# Editing a nanobody against an ANR family regulator

A phenylalanine on one of the target's helices offers a broad aromatic face to an approaching binder, amid leucines, methionines and charged side chains. The target is an ANR family transcriptional regulator from Enterobacterales, possibly a single domain of it, and the binder is a nanobody. All structures and binding effects described here are computed, with none measured.

Target sequence: MAFINNDSPLYFRAARDAIRLEQAGKYFEAATAWLQAHRLARTRNNQIWSERRSDFCMKQLKREMYKGTSNEQST

Starting nanobody: QWQLVESGGGLVQAGGSLRLSCTASGFAVSRNHMGWYRQTAGNEREWVAFISVSGSTYYADSVKGRFTISRDNAKNTVYLQMNSLKPEDTAVYYCATSLVYRGITGTYWGQGTPVTVSS

This is the structural model for those sequences.
């Protein structure tokens, strides 16, 4: 679909997760969640927004090196 | 199930070089932001380098100009080329990614590969 006015519930769920992680200062995880949102985005506005937020979170990760991601591994 | 496996660590004299490798399985390095961290005993893991999906690279100030992160999508592998090594670079080096699994976003690490830089 080349042009649509609305995005899927999956996009908004991914975006909400990204916002939550960003607000918690978990920038590596937030960048990943925005990347997932970007893959799900249908509208041009949401594609651009999610891409910019992912890049922003990656830049913030550089500035927050002492706060780095300390999440425990799972698998 | 996914996995990250680091290799290429070892003992090297100051001023020397090493290339670390991180091979991923269960996901594509081309579609995920990837990073390298390092850790000394009794300290928190320190961020070293980061490569974005778009190919942008970022480095901690302590390694900038000496270390280069890159990837080979065909081998599903991320590299850390470490040049002009110093004793303070001695650490266990970890490859890392963040993944969304069943709606939960988490950071995942490899087993680590030890690097010792002697003076």

Numbering is sequential along each chain, without an antibody scheme. At the start, the binder's F50, S98 and T107 gather around that phenylalanine, target F28. Each trial edits the best design so far, called the parent.

## Trial 1: F50L and S98M

F50L in CDR2 and S98M in CDR3 together come out behind in the prediction. In the parent, F50 rests against target F28, M58 and L61, while S98 touches F28 and E29 and hydrogen-bonds to target T32. The variant cannot be placed reliably, so neither edit can be singled out.

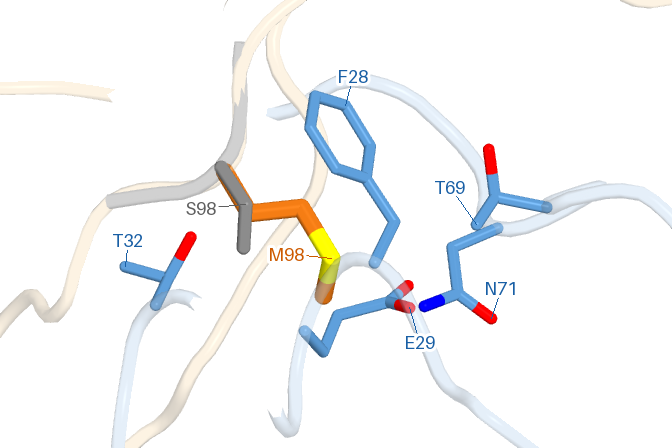
S98M is overlaid on the parent's pose near target F28, E29 and T32, with the old side chain gray, the new one orange and target residues blue. In every panel, a dashed line is a polar contact in that particular model; some don't hold up in repeat predictions, and the text doesn't count them.

## Trial 2: F50M and T105V

F50M with T105V in CDR3 is predicted to be beneficial. Methionine keeps the contacts with target F28, M58 and L61. Valine gives up threonine's hydrogen bond to target D17, retains L21, E29 and T32, and adds A33. A methyl in place of a hydroxyl may suit this partly nonpolar patch, though either edit could supply the gain. Both are carried forward.

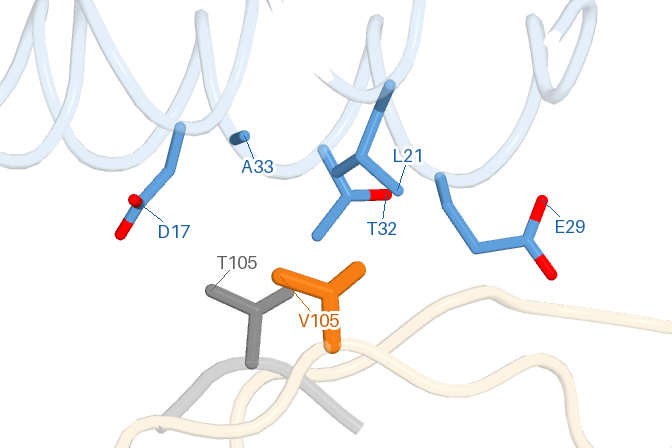
T105V is shown with target D17, L21, E29, T32 and A33.

## Trial 3: R31D and H33P

The CDR1 edits R31D and H33P are predicted to be strongly deleterious. The parent's R31 makes a backbone hydrogen bond to target R39, despite their like charges. Its H33 lies against target A31, L35 and M58 and hydrogen-bonds to target S54. No dependable pose emerges, but losing histidine's contacts may outweigh any attraction between aspartate and R39.

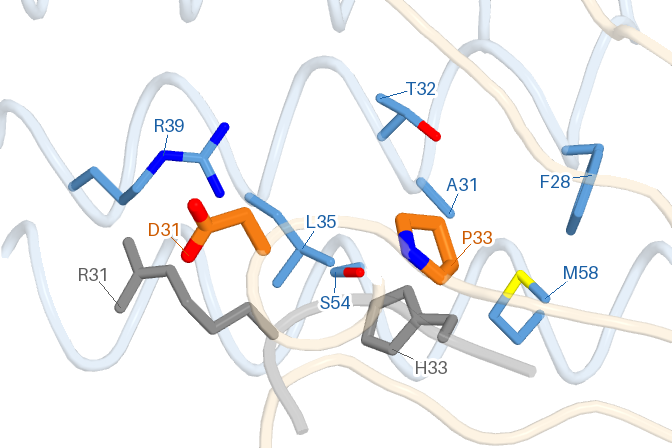
R31D and H33P appear with target A31, L35, R39, S54 and M58.

## Trial 4: S98M

S98M alone scores far below the parent. Serine touches target F28 and hydrogen-bonds to target T32 through both backbone and side chain. The variant's placement is uncertain, but in this parent, losing the hydroxyl or adding bulk appears costly.

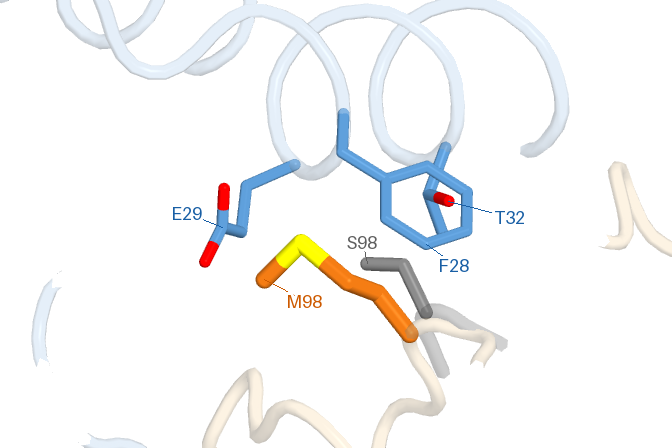
S98M is superimposed on the parent's pose beside target F28, E29 and T32.

## Trial 5: M50W and T97N

M50W with T97N in CDR3 is predicted to diminish binding greatly. Binder M50 fits among target F28, M58 and L61, whereas T97 only grazes F28. Tryptophan may be too large for that space, although the paired edit and the lack of a trustworthy pose leave this open.

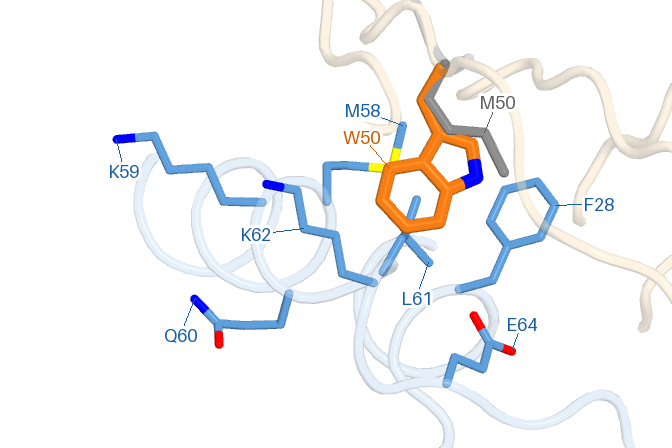
M50W is laid over the parent's pose near target F28, M58 and L61.

## Trial 6: V105K

V105K comes out far behind in the prediction. Valine nestles against target L21, E29, T32 and A33. Lysine might seem a good partner for E29, but the variant finds no convincing pose. A compact, uncharged side chain probably fits this patch better.

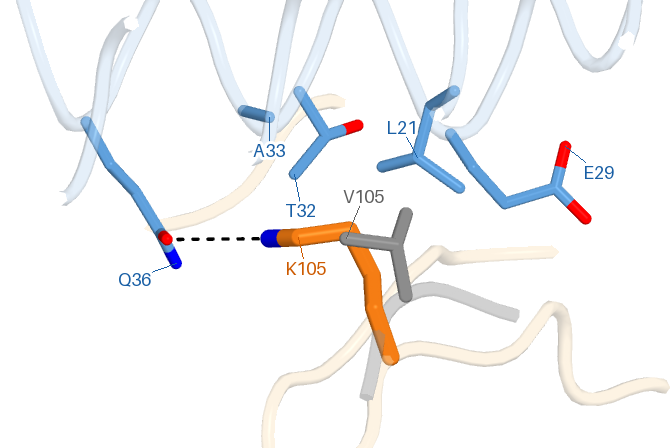
V105K is drawn with target L21, E29, T32 and A33.

## Trial 7: H33R

H33R is predicted to be highly deleterious. Histidine combines nonpolar contacts at target A31, L35 and M58 with a hydrogen bond to target S54. Arginine can also donate hydrogen bonds, but its length and charge may prevent the same fit. Its own contacts cannot be assigned with confidence.

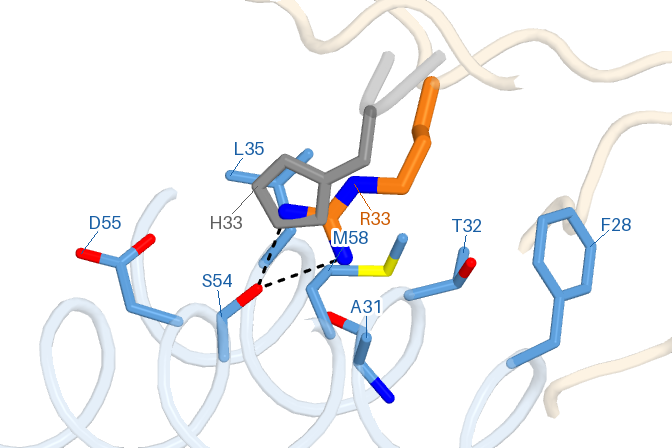
H33R appears among target A31, L35, S54 and M58.

## Trial 8: V53L and V105Y

V53L in CDR2 with V105Y scores below the parent. Binder V53 touches target L35, and V105 occupies the patch around target L21 and T32. Both edits enlarge a small side chain, so crowding is plausible, though there is no reliable pose to confirm it.

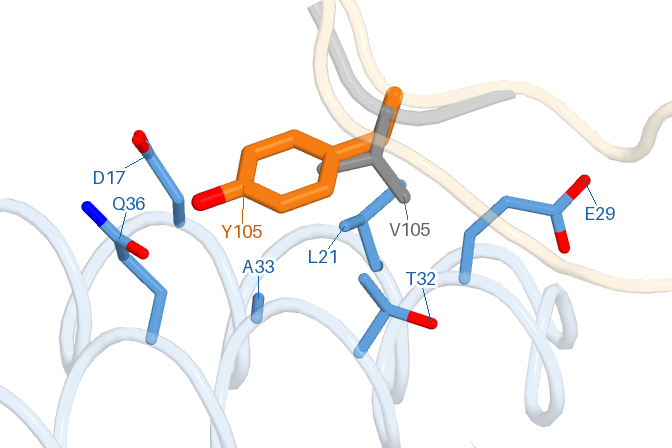
V105Y is shown beside target D17, L21, E29 and T32.

## Trial 9: R31Y and M50I

R31Y with M50I is predicted to be neutral. Tyrosine keeps the backbone hydrogen bond to target R39, shedding both the like-charge pairing and the packing there. Isoleucine preserves contact with target F28, M58 and L61. Elsewhere, binder T107 gains a backbone hydrogen bond to target E29, while binder D61 loses its salt bridge to target K62. These changes may cancel, and the parent stays.

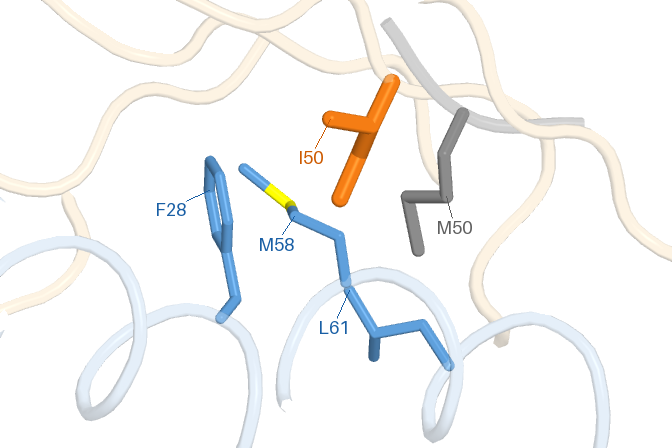
M50I is drawn with target F28, M58 and L61.

## Trial 10: S98H and V105I

S98H with V105I is predicted to diminish binding. Histidine touches target F28, E29 and T32 but lacks serine's hydrogen bonds to T32. Isoleucine keeps target E29 and A33 while losing L21 and T32, and binder T107 no longer hydrogen-bonds to E29. The larger side chains seem to seat CDR3 less well.

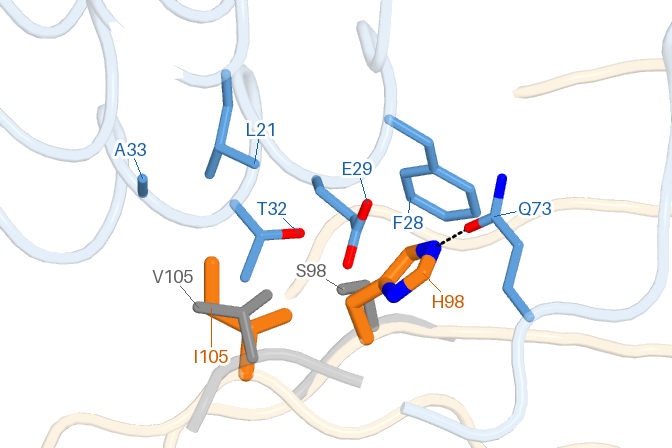
S98H and V105I appear near target L21, F28, E29 and T32, with the old binder laid onto the new pose.

## Trial 11: H33V

H33V scores far below the parent. Valine is nonpolar, but it cannot reproduce histidine's hydrogen bond to target S54 or its flat ring beside target M58, and the pose is unresolved. Together with H33R, this suggests that the position depends on a particular shape and polarity.

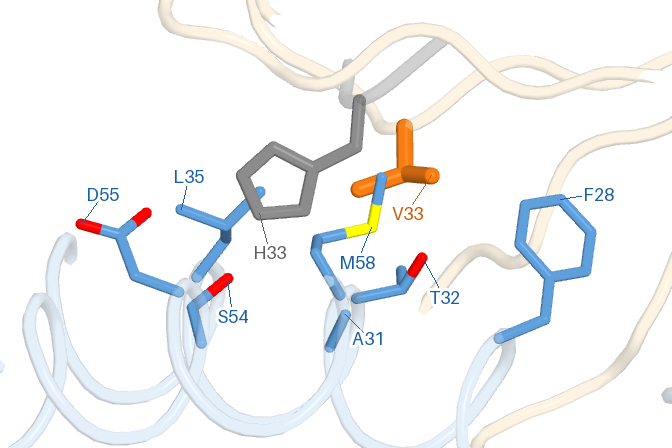
H33V is shown with target A31, L35, S54 and M58.

## Trial 12: Y58D

Y58D in CDR2 is predicted to boost binding greatly. Tyrosine leans on target M58 and K59, whereas aspartate forms a salt bridge with target K62. Binder D61 loses its own bridge to that lysine, and M50 loses contact with target F28.

The framework also engages the target's loop: binder Y37 meets K67, binder E44 meets Y66, and binder R45 makes a backbone-to-backbone hydrogen bond with K67. The gain probably reflects both an acid suited to this lysine-rich stretch and the broader interface. Y58D is carried forward.

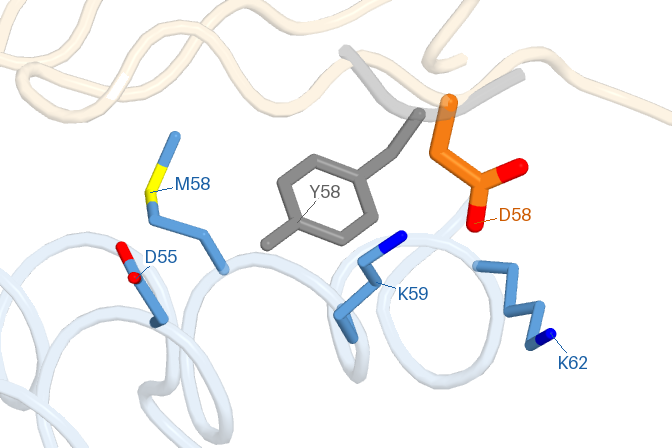
Y58D appears with target D55, M58, K59 and K62.

## Trial 13: S98M and L99R

The CDR3 edits S98M and L99R come out ahead in the prediction. Methionine gives up the hydrogen bonds to target T32 but lies against F28, E29 and T32. Arginine, like the leucine it replaces, only brushes T32.

Elsewhere, binder H33 trades target L35 for F28, S52 gains contact with target M58, and S56 switches its hydrogen bond from target K59 to D55. Binder R31 stops packing against target R39.

S98M alone scores far below its parent in trial 4, so its effect seems to depend on context, perhaps on D58, R99 or both. The contacts do not settle which. Both edits join the parent.

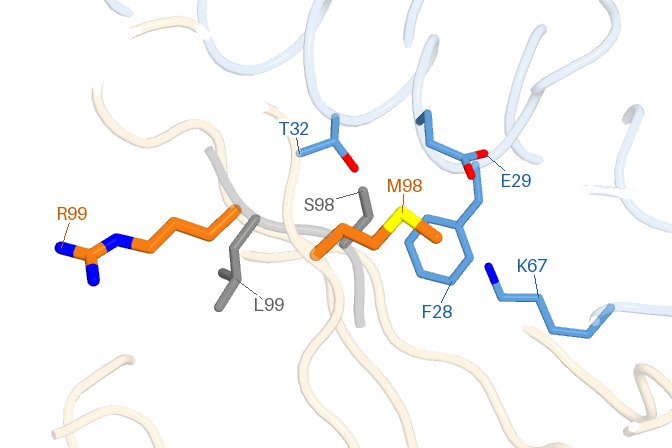
S98M and L99R are drawn with target F28, E29, T32 and K67.

## Trial 14: H33S and M98Y

H33S with M98Y is predicted to be strongly deleterious. In the parent, H33 and M98 both touch target F28, and H33 still hydrogen-bonds to target S54. Serine may leave a gap while tyrosine adds rigid bulk, but the variant yields no credible pose.

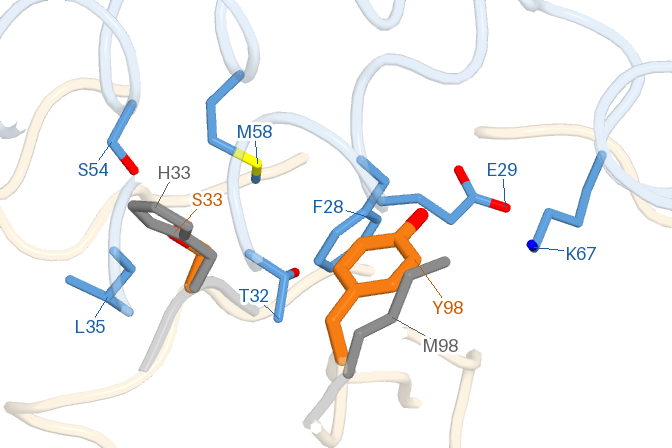
H33S and M98Y are overlaid on the parent's pose near target F28, T32, S54 and M58.

## Trial 15: D58W and M98Y

D58W with M98Y comes out far behind in the prediction. Tryptophan cannot form aspartate's salt bridge to target K62, and tyrosine replaces the flexible chain lying along target F28, E29 and T32. Either could explain the drop, and the new contacts are uncertain.

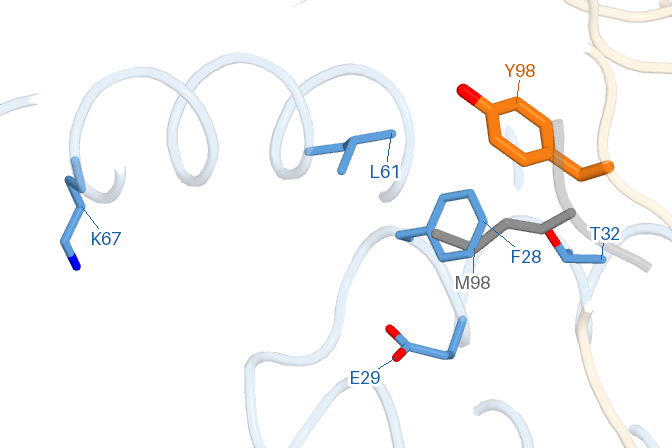
M98Y is shown beside target F28, E29, T32 and K67.

## Trial 16: H33F and S56G

H33F with S56G in CDR2 scores far below the parent. Phenylalanine keeps a ring but cannot hydrogen-bond to target S54, and glycine removes the hydroxyl that bonds to target D55. These polar losses are a likely cause, though the variant has no well-defined placement.

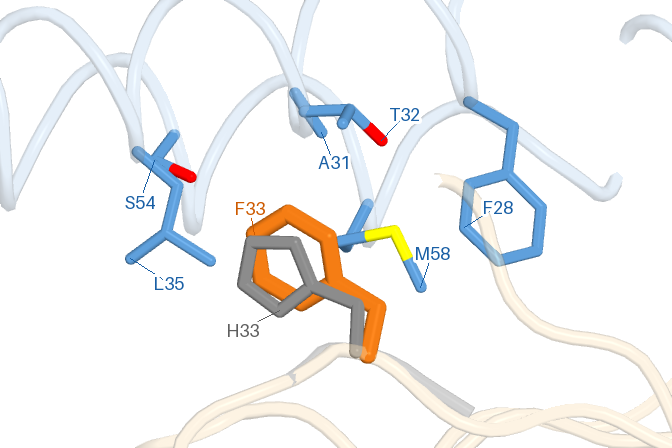
H33F is superimposed on the parent's pose among target F28, A31, S54 and M58.

## Trial 17: V53W and M98W

V53W with M98W is predicted to diminish binding sharply. The parent's V53 meets target L35, and its M98 meets target F28, E29 and T32. No reliable complex results, perhaps because the bulky indole rings hold the surfaces apart.

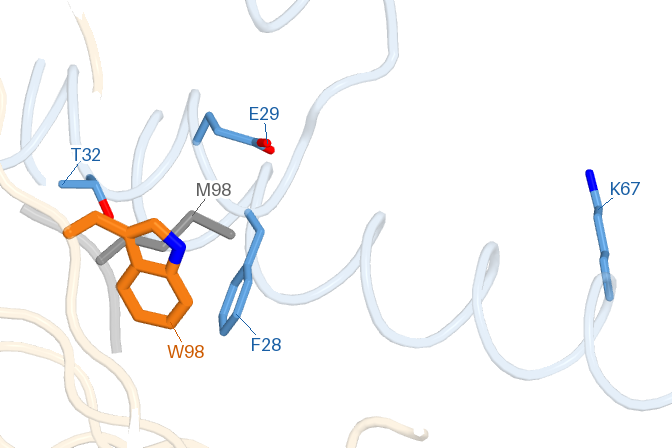
M98W appears with target F28, E29, T32 and K67.

## Trial 18: N32D and M98F

N32D in CDR1 with M98F comes out far behind in the prediction. Asparagine only skims target L35 and R39, whereas aspartate forms a salt bridge with R39. Phenylalanine keeps methionine's partners.

However, the pose shifts. Binder E46 loses target M65, M50 loses target K59, and S52 loses its hydrogen bond to target D55. Binder H33 and V100 pick up target L35 and L21 respectively, but binder K64 approaches the like-charged target K62. A new salt bridge can apparently be outweighed by changes across the interface.

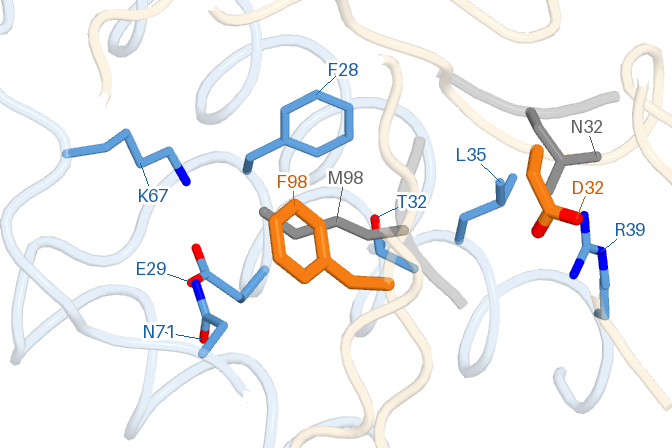
N32D and M98F are drawn with target F28, E29, T32, L35 and R39.

## Trial 19: V105R

V105R is predicted to be highly deleterious. In this parent, valine touches target E29 and T32. The arginine variant cannot be positioned with confidence, and as with lysine, a long cationic side chain seems ill suited despite the nearby glutamate.

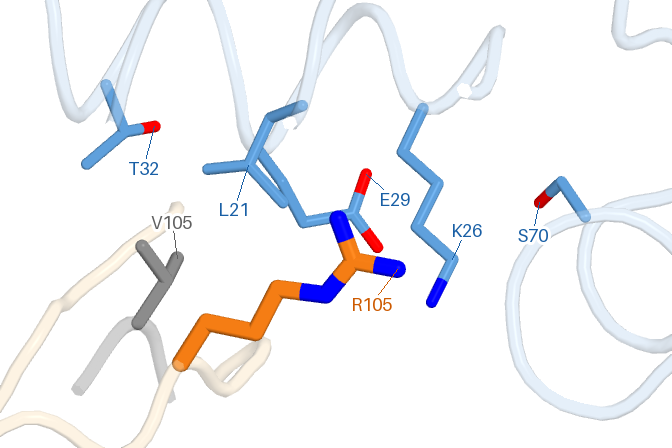
V105R is laid over the parent's pose near target L21, K26, E29 and T32.

## What this target wants from a binder

The best design comes from trial 13. It carries F50M, Y58D, S98M, L99R and T105V, scores far above the start, and has a confidently predicted interface.

Final nanobody: QWQLVESGGGLVQAGGSLRLSCTASGFAVSRNHMGWYRQTAGNEREWVAMISVSGSTDYADSVKGRFTISRDNAKNTVYLQMNSLKPEDTAVYYCATMRVYRGIVGTYWGQGTPVTVSS

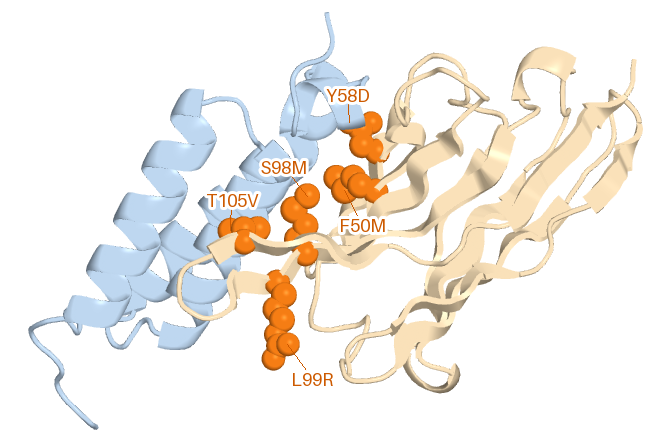
The final complex shows the target in pale blue and the binder in pale orange, with side chains that differ from the start as orange spheres.

The predictions favor a binder that covers the helical surface around target F28 and M58 with moderately sized side chains. Histidine at binder position 33 touches both and hydrogen-bonds to target S54, and every variant replacing it falls far behind. Position 50 accommodates nonpolar methionine, phenylalanine or isoleucine, while position 105 appears to prefer something small and uncharged, such as valine.

The clearest single gain is aspartate at binder position 58, paired with target K62 and accompanied by framework contacts along the target's M65 to K67 loop. The binder's serines 52, 54 and 56 add hydrogen bonds to target D55. Methionine at 98 is favored only in a design that also has D58 and R99.

The predictions disfavor lysine or arginine at 105. Variants with an aromatic side chain at 98, a larger one at 53, or tryptophan at 50 or 58 also fall behind, although each carries a second edit. Overall, they favor close fit and well-placed polar groups over added bulk.